Minibinder mutations against a Mesobacillus DUF2750 domain-containing protein

The target is a DUF2750 domain-containing protein from an unclassified Mesobacillus.

Target sequence: MNQKEFEAVIRQPAKIRYEYFIKKAADYEEVWGLYHDGWATAKDEMERLLLPLFPNEKFAEAFVKDEWEACTPKRIELEDLLEKWIPGMKADGIKPSNFPADIDSAVVDVDVLQQSLLAELENY

Starting minibinder: MIELFVKDKLLVVRIPDEEIFEGFEILLRIPKEEVPPEIIEKIRELAKSKGKKEFEGVSLSEFSPEDRKKLAELLKKYQER

Backbone model:
Amino acid sequence: MNQKEFEAVIRQPAKIRYEYFIKKAADYEEVWGLYHDGWATAKDEMERLLLPLFPNEKFAEAFVKDEWEACTPKRIELEDLLEKWIPGMKADGIKPSNFPADIDSAVVDVDVLQQSLLAELENY
Amino acid sequence: MIELFVKDKLLVVRIPDEEIFEGFEILLRIPKEEVPPEIIEKIRELAKSKGKKEFEGVSLSEFSPEDRKKLAELLKKYQER
Repeated sequence: MNQKEFEAVIRQPAKIRYEYFIKKAADYEEVWGLYHDGWATAKDEMERLLLPLFPNEKFAEAFVKDEWEACTPKRIELEDLLEKWIPGMKADGIKPSNFPADIDSAVVDVDVLQQSLLAELENY
Repeated sequence: MIELFVKDKLLVVRIPDEEIFEGFEILLRIPKEEVPPEIIEKIRELAKSKGKKEFEGVSLSEFSPEDRKKLAELLKKYQER
């Protein structure tokens, strides 16, 4: 992915970045979280626990700043996300925040994320 | 239902995409200095009238039609495709 593509994608609205995230996660069979003595989460303004996820290392690295500057991008295999993470997040009340940016982010139910990924995987 | 929260230095807008039972929402975070001050004050007034803090949120449906139009114009600036 070149710098021009990177800059074009991060400027898209959160819903478009969510669609990009789903396509890339299904294609490359990976997602990326942030890690610092455990997987990084944050509370939103409604006190919900959010887990930020990214389609590749470069996008995750761009988010490592300010309050996240101590974190390191860390890869999660798509199979593990679907089989272990999604059920665990549902049990623990953690919502995915897919491909967040400074001004906007997509927050979805884990069931919606699962459905999006499974539907996209039918194209491969 | 769209909800608006004033917290710290931000106006936070929760925009559900629930047309067909979809648990999908956009969180939009706008710096307060980019929001007309009268909108911030209206949110505070509406929250207070319901016995709530401004960070507990108010629904867009609680605004007058005129204020909803102003909010829609602001939000369109950040959601435009």

All structures and binding outcomes here are predictions, with no experiment behind them.

The first mutant carries F5L, on the binder's first strand, where the phenylalanine packs against target M46. The modelled interaction gets stronger, and this becomes the best design so far. L5 touches both E45 and M46 of the target, while binder V12 gains contact with M46 and binder F55 with M46 and E47. Binder R29 loses a hydrogen bond to target S105. The smaller side chain may let this target loop settle closer.

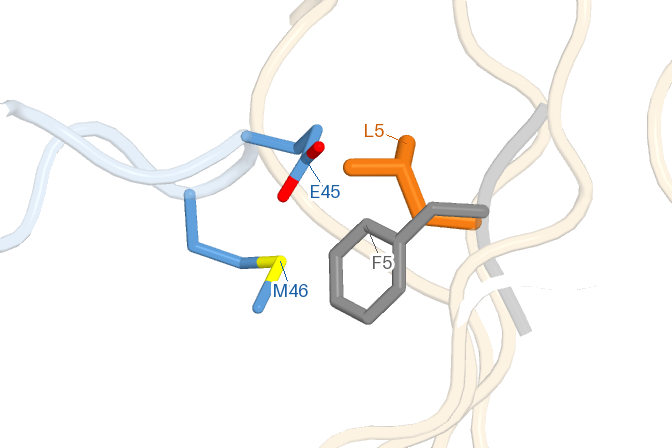
F5L beside target E45 and M46, with the old side chain in gray, the new one in orange and target residues in blue. Only one of the repeated predictions is pictured each time, with dashes for its possible hydrogen bonds; the description keeps to bonds found in a majority of the models.

F24H, E25R, L27E and R29W all fall on the binder's third strand. On the target, F24 packs against Y18, A106 and V108, L27 lies along S105 and V107, and E25 and R29 form salt bridges with R48 and E45 respectively. The modelled interaction becomes much weaker, and no reliable pose emerges. Losing hydrophobic packing and both charge pairs at once is a plausible cause.

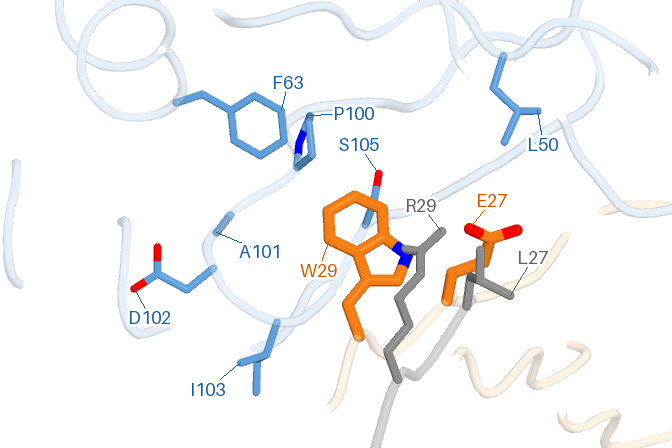
R29W and L27E, with target residues including L50, I103 and S105.

R29Y alone replaces an arginine that forms a salt bridge with target E45 and a backbone hydrogen bond with target I103. The result is a much weaker modelled interaction. Tyrosine keeps the backbone bond, packs against target I103 and D104 and hydrogen bonds to S105, but no longer reaches E45. Among other shifts, binder L5 and V12 lose target M46. The new contacts apparently cannot replace the charge pair and the hold on that loop.

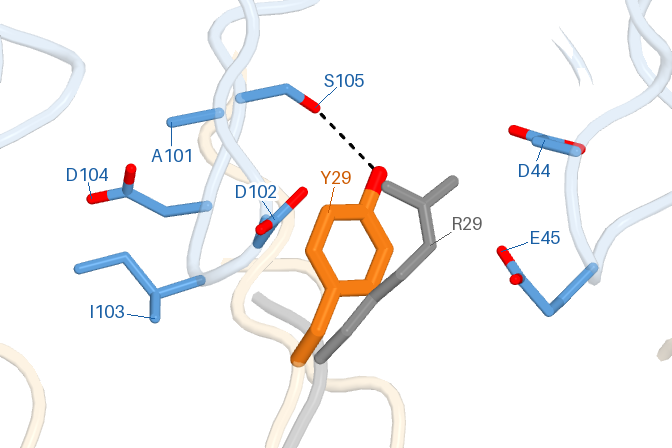
R29Y among target D44, E45 and A101 through S105.

K7Y and R14E remove two positive charges from the binder. K7 rests against target E45 and hydrogen bonds to its backbone, while R14, on the second strand, touches target M46 close to R48. The modelled interaction weakens sharply, leaving no dependable pose. Glutamate might seem a good neighbor for R48, but the added negative character may suit the nearby acidic loop poorly.

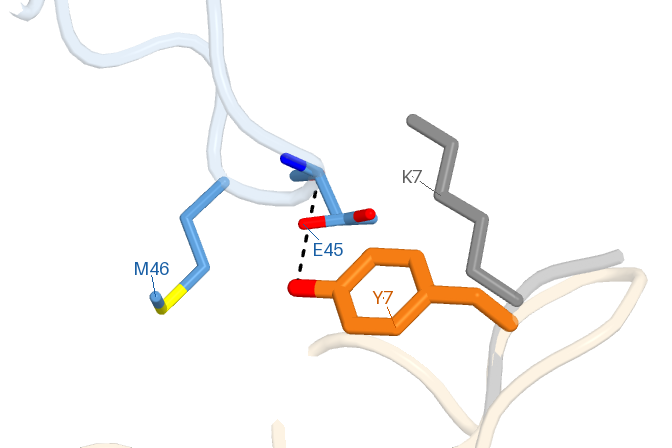
K7Y next to target E45 and M46.

The next mutant combines R14M, E22V, F24Y and I26T. R14 contacts target M46, E22 grazes target V112, F24 sits against the target's Y18 patch, and I26 packs against target A14, K15 and A106. Together they make the modelled interaction much weaker. The binder cannot be placed with confidence, perhaps because two new hydroxyl groups land where the packing is largely nonpolar.

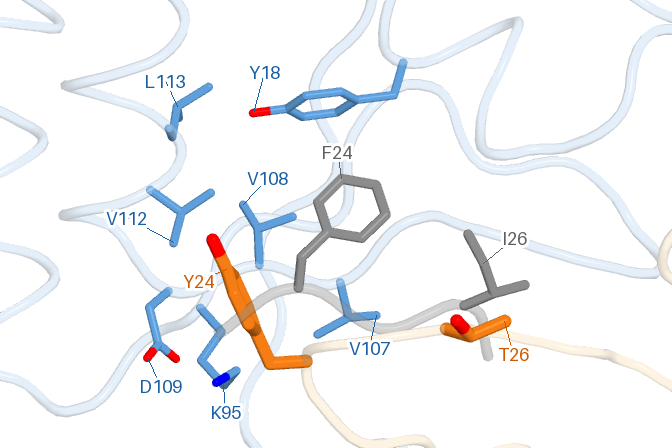
F24Y and I26T laid onto the earlier design's pose, with target residues including Y18, V108 and V112.

E19D, G23V, E25D and R29A alter the third strand and the loop before it. E19 only brushes target K15, G23 makes a backbone hydrogen bond with target D109, and E25 and R29 pair with target R48 and E45. The modelled interaction is far weaker, with no trustworthy pose. Shortening one salt bridge partner and removing the other could account for this, as could crowding at the glycine.

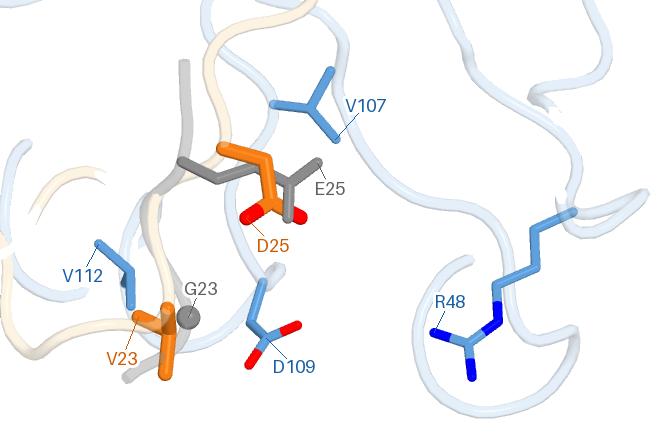
E25D and G23V with target R48, V107, D109 and V112.

V12R, R14W, F24Y and Y78M are spread across the site. V12 touches target E45 and M46, R14 also touches M46, F24 meets the target's Y18 patch, and Y78, on the second helix, leans on target I103. This set greatly weakens the modelled interaction. Without a settled pose, the bulkier second-strand residues are only one possible explanation.

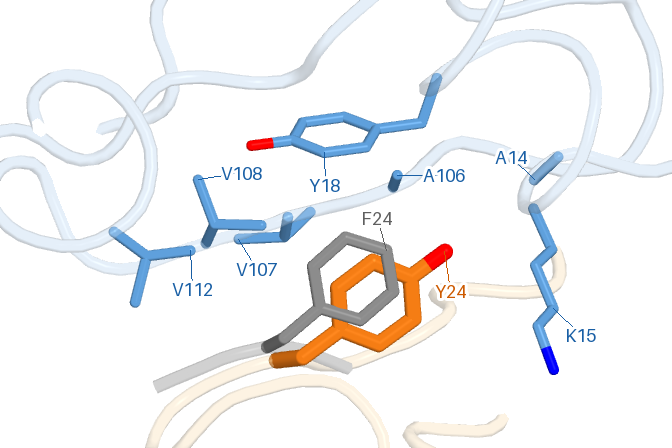
F24Y with target residues including K15, Y18, A106 and V108.

E25L and R29H replace the binder side chains that pair with target R48 and E45. The modelled interaction gets much weaker, and the binder's placement becomes uncertain. Leucine has no charge and histidine is mostly neutral, so probably neither sustains a salt bridge.

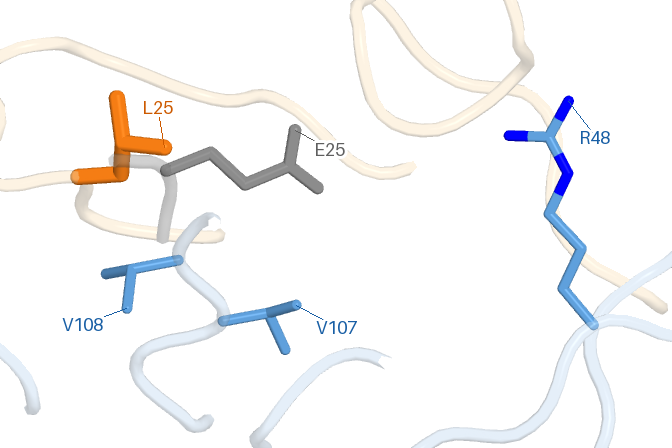
E25L beside target R48, V107 and V108.

Another mutant brings together R14W, D17E, R29F and F55V. R14 packs against target M46 and F55 against target M46 and E47, while D17 and R29 form salt bridges with target K15 and E45. A far weaker modelled interaction follows. There is no reliable pose to inspect, though the result fits the earlier cost of an aromatic ring at binder position 29.

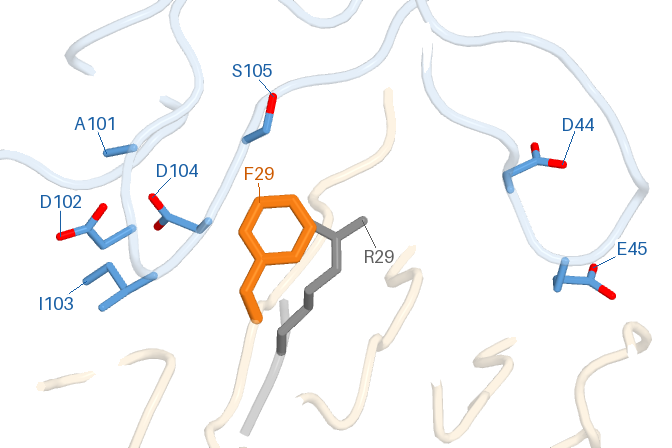
R29F with target residues including E45, I103 and D104.

E25L now appears by itself. The glutamate forms a salt bridge with target R48, and it both packs against target V107 and shares a backbone hydrogen bond with it. This one mutation makes the modelled interaction much weaker and leaves the pose unresolved. Leucine could in principle keep the packing and the backbone bond, which points to the carboxylate as the important feature.

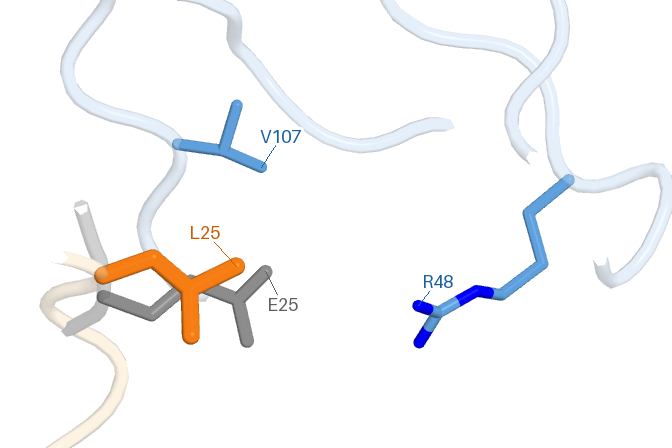
E25L with target R48 and V107.

L5F, D17G, F24L and Y78L restore the starting phenylalanine and shrink three other side chains. On the target, L5 touches E45 and M46, D17 pairs with K15, F24 covers Y18, A106 and V108, and Y78 meets I103. The modelled interaction weakens greatly. F5 keeps only M46, G17 has no stable contact, L24 loses A106, and L78 hardly reaches I103. Binder V12 and F55 also leave target M46. Thinner packing seems to outweigh a new salt bridge between binder K7 and target E47.

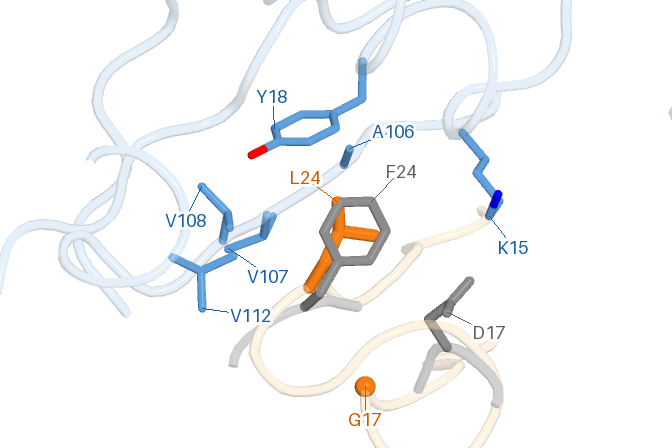
F24L and D17G with target residues including K15, Y18 and V108.

I20E puts a charge at a binder loop position that has no lasting contact with the target. The modelled interaction is essentially unchanged, and the mutant is not carried forward. E20 finds no steady partner either, although binder F21 now touches target V112. The position probably tolerates the swap because it contributes little here.

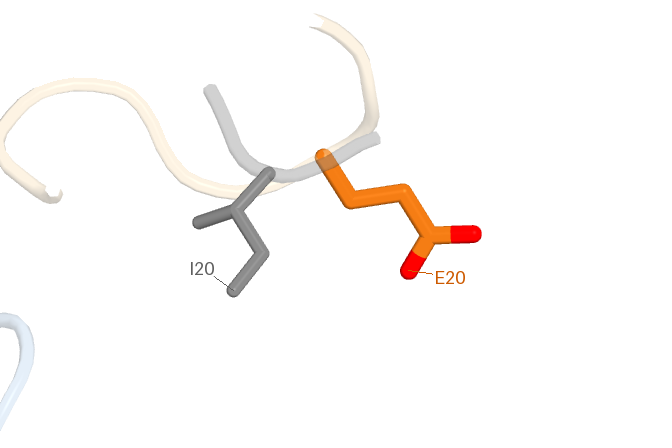
I20E, with no target residue near enough to draw.

E25R reverses the charge of the binder residue that pairs with target R48 and lies against V107. The modelled interaction comes out much weaker, with no convincing pose. Arginine would be expected to repel R48, but since neutral leucine also fares badly, losing the salt bridge may be enough.

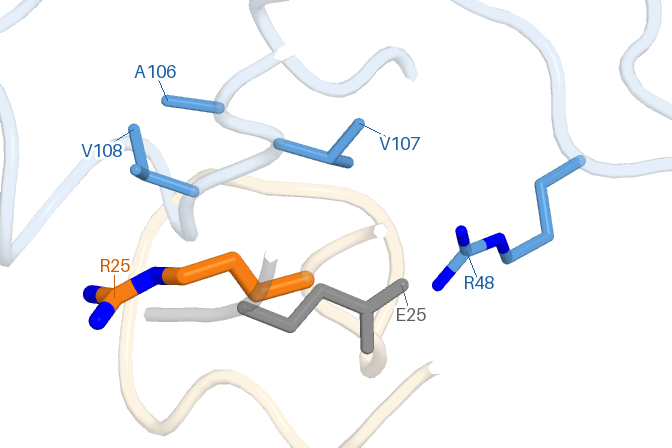
E25R laid onto the earlier design's pose, with target R48, A106, V107 and V108.

R14S, D17T, E22I and E25Y remove four binder charges. R14 touches target M46, E22 skims target V112, and D17 and E25 pair with target K15 and R48. The modelled interaction gets far weaker, and no clear pose is found. The loss of E25 is the leading suspect given the single mutants there, although the other mutations may contribute.

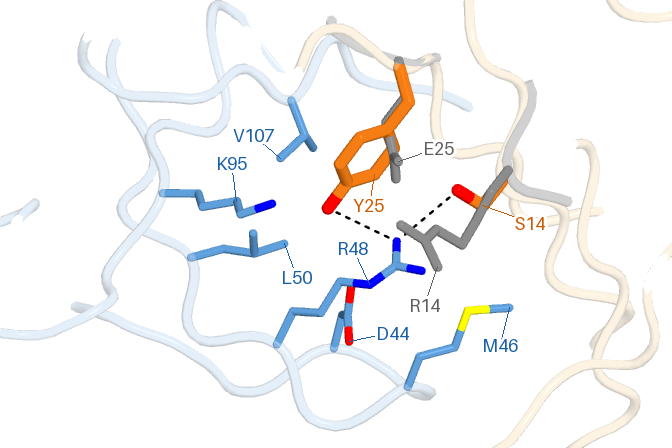
E25Y and R14S with target residues including M46, R48 and V107.

K7E and F24M change the lysine that hydrogen bonds to the backbone of target E45 and the ring that covers target Y18, A106 and V108. The pair leaves the modelled interaction much weaker. E7 still touches E45 but lacks the hydrogen bond, M24 trades target A106 for K15, and binder L5 loses target M46. Either an acid facing an acidic loop or the missing ring could be responsible.

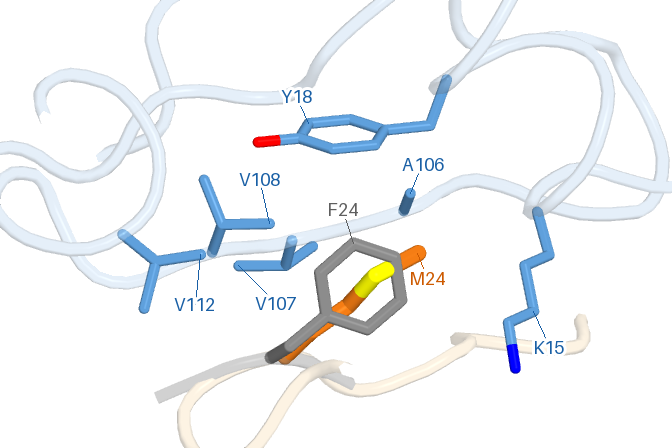
F24M with target residues including K15, Y18, A106 and V108.

K7R, P16F, I20E and L28M come next. K7 contacts target E45 and its backbone, P16 and I20 have no steady target partners, and L28 packs against target I103. The modelled interaction strengthens, and all four mutations pass into the best design so far. R7 keeps the E45 contacts and adds a salt bridge to target E47, E20 now pairs with target K15, M28 shifts to target D104, and F16 makes no stable contact. The new charge pairs are a plausible reason, though I20E alone makes little difference and no single mutation can be credited.

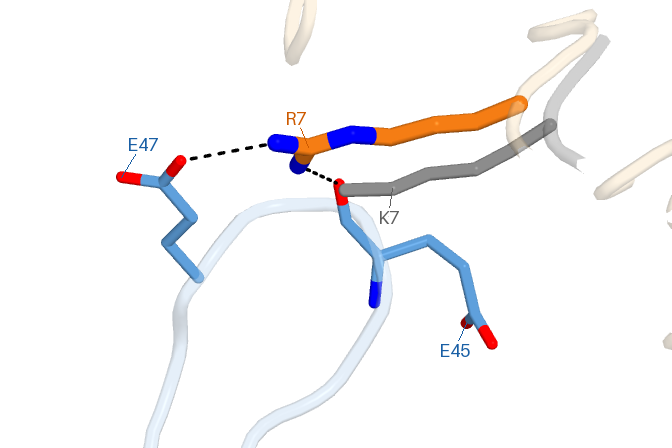
K7R beside target E45 and E47.

R14Q and D17L are made on this new background, where R14 packs against target M46 near the like-charged R48 and D17 forms a salt bridge with target K15. The modelled interaction gets stronger, making this the best design so far. Q14 keeps M46 without the repulsion, and L17 packs against K15. Binder F21 gains target Y18, while binder I26 loses target K15 and A106. Charge relief, loop repacking or both may help. Earlier replacements at these positions come with other mutations that could mask any benefit.

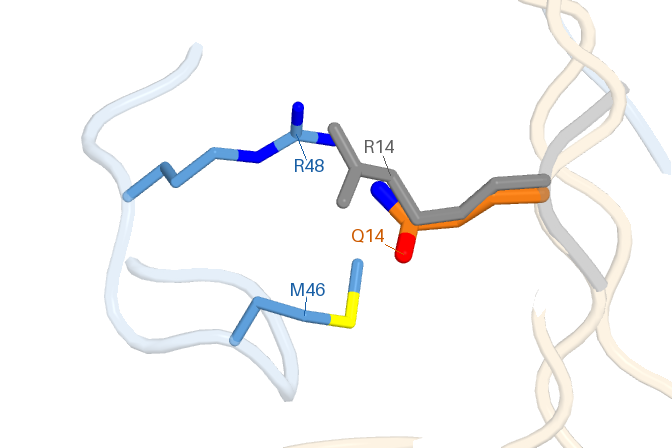
R14Q next to target M46 and R48.

R7K, D8G, Q14R and E80I return two binder positions to their starting residues and alter two that lack steady target contacts. R7 engages target E45 and E47, and Q14 rests on target M46. The modelled interaction is weaker, so the mutant is set aside. K7 still touches E45 but has neither the backbone hydrogen bond nor the E47 salt bridge, R14 again sits near target R48, and packing shifts elsewhere. This fits a preference for R7 and Q14, although the other two mutations could matter too.

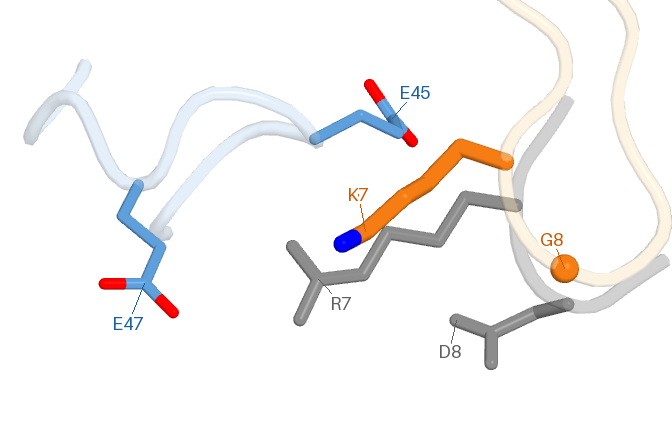
R7K and D8G with target E45 and E47.

The best design overall carries F5L, K7R, R14Q, P16F, D17L, I20E and L28M. Its modelled interaction is much stronger than that of the starting design, and its interface is predicted with confidence.

Final sequence: MIELLVRDKLLVVQIFLEEEFEGFEILMRIPKEEVPPEIIEKIRELAKSKGKKEFEGVSLSEFSPEDRKKLAELLKKYQER

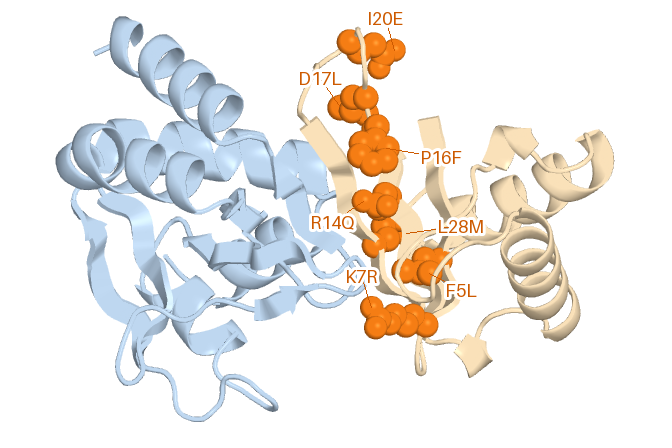
The whole final complex, with the target in pale blue, the binder in pale orange and side chains that differ from the start as orange spheres.

The predictions favor a binder that pairs a strand with the target's backbone, through hydrogen bonds from binder G23, E25, L27 and R29 to target D109, V107, S105 and I103 respectively. The clearest side chain preferences, each supported by single mutants, are glutamate at binder position 25 facing target R48, arginine at 29 facing target E45, and leucine over phenylalanine at 5 against target E45 and M46.

Combined mutants give more tentative support to arginine at binder position 7 for target E45 and E47, neutral glutamine at 14 beside target M46 and R48, leucine at 17 against target K15, and phenylalanine at 24 on target Y18, A106 and V108. Binder V12, F21, I26, F55 and Y78 supply the surrounding packing. The predictions argue against giving up the salt bridge at either 25 or 29, even in exchange for new contacts. Less firmly, they disfavor an acid at 7, positive charge near target R48, and a smaller or more polar side chain at 24.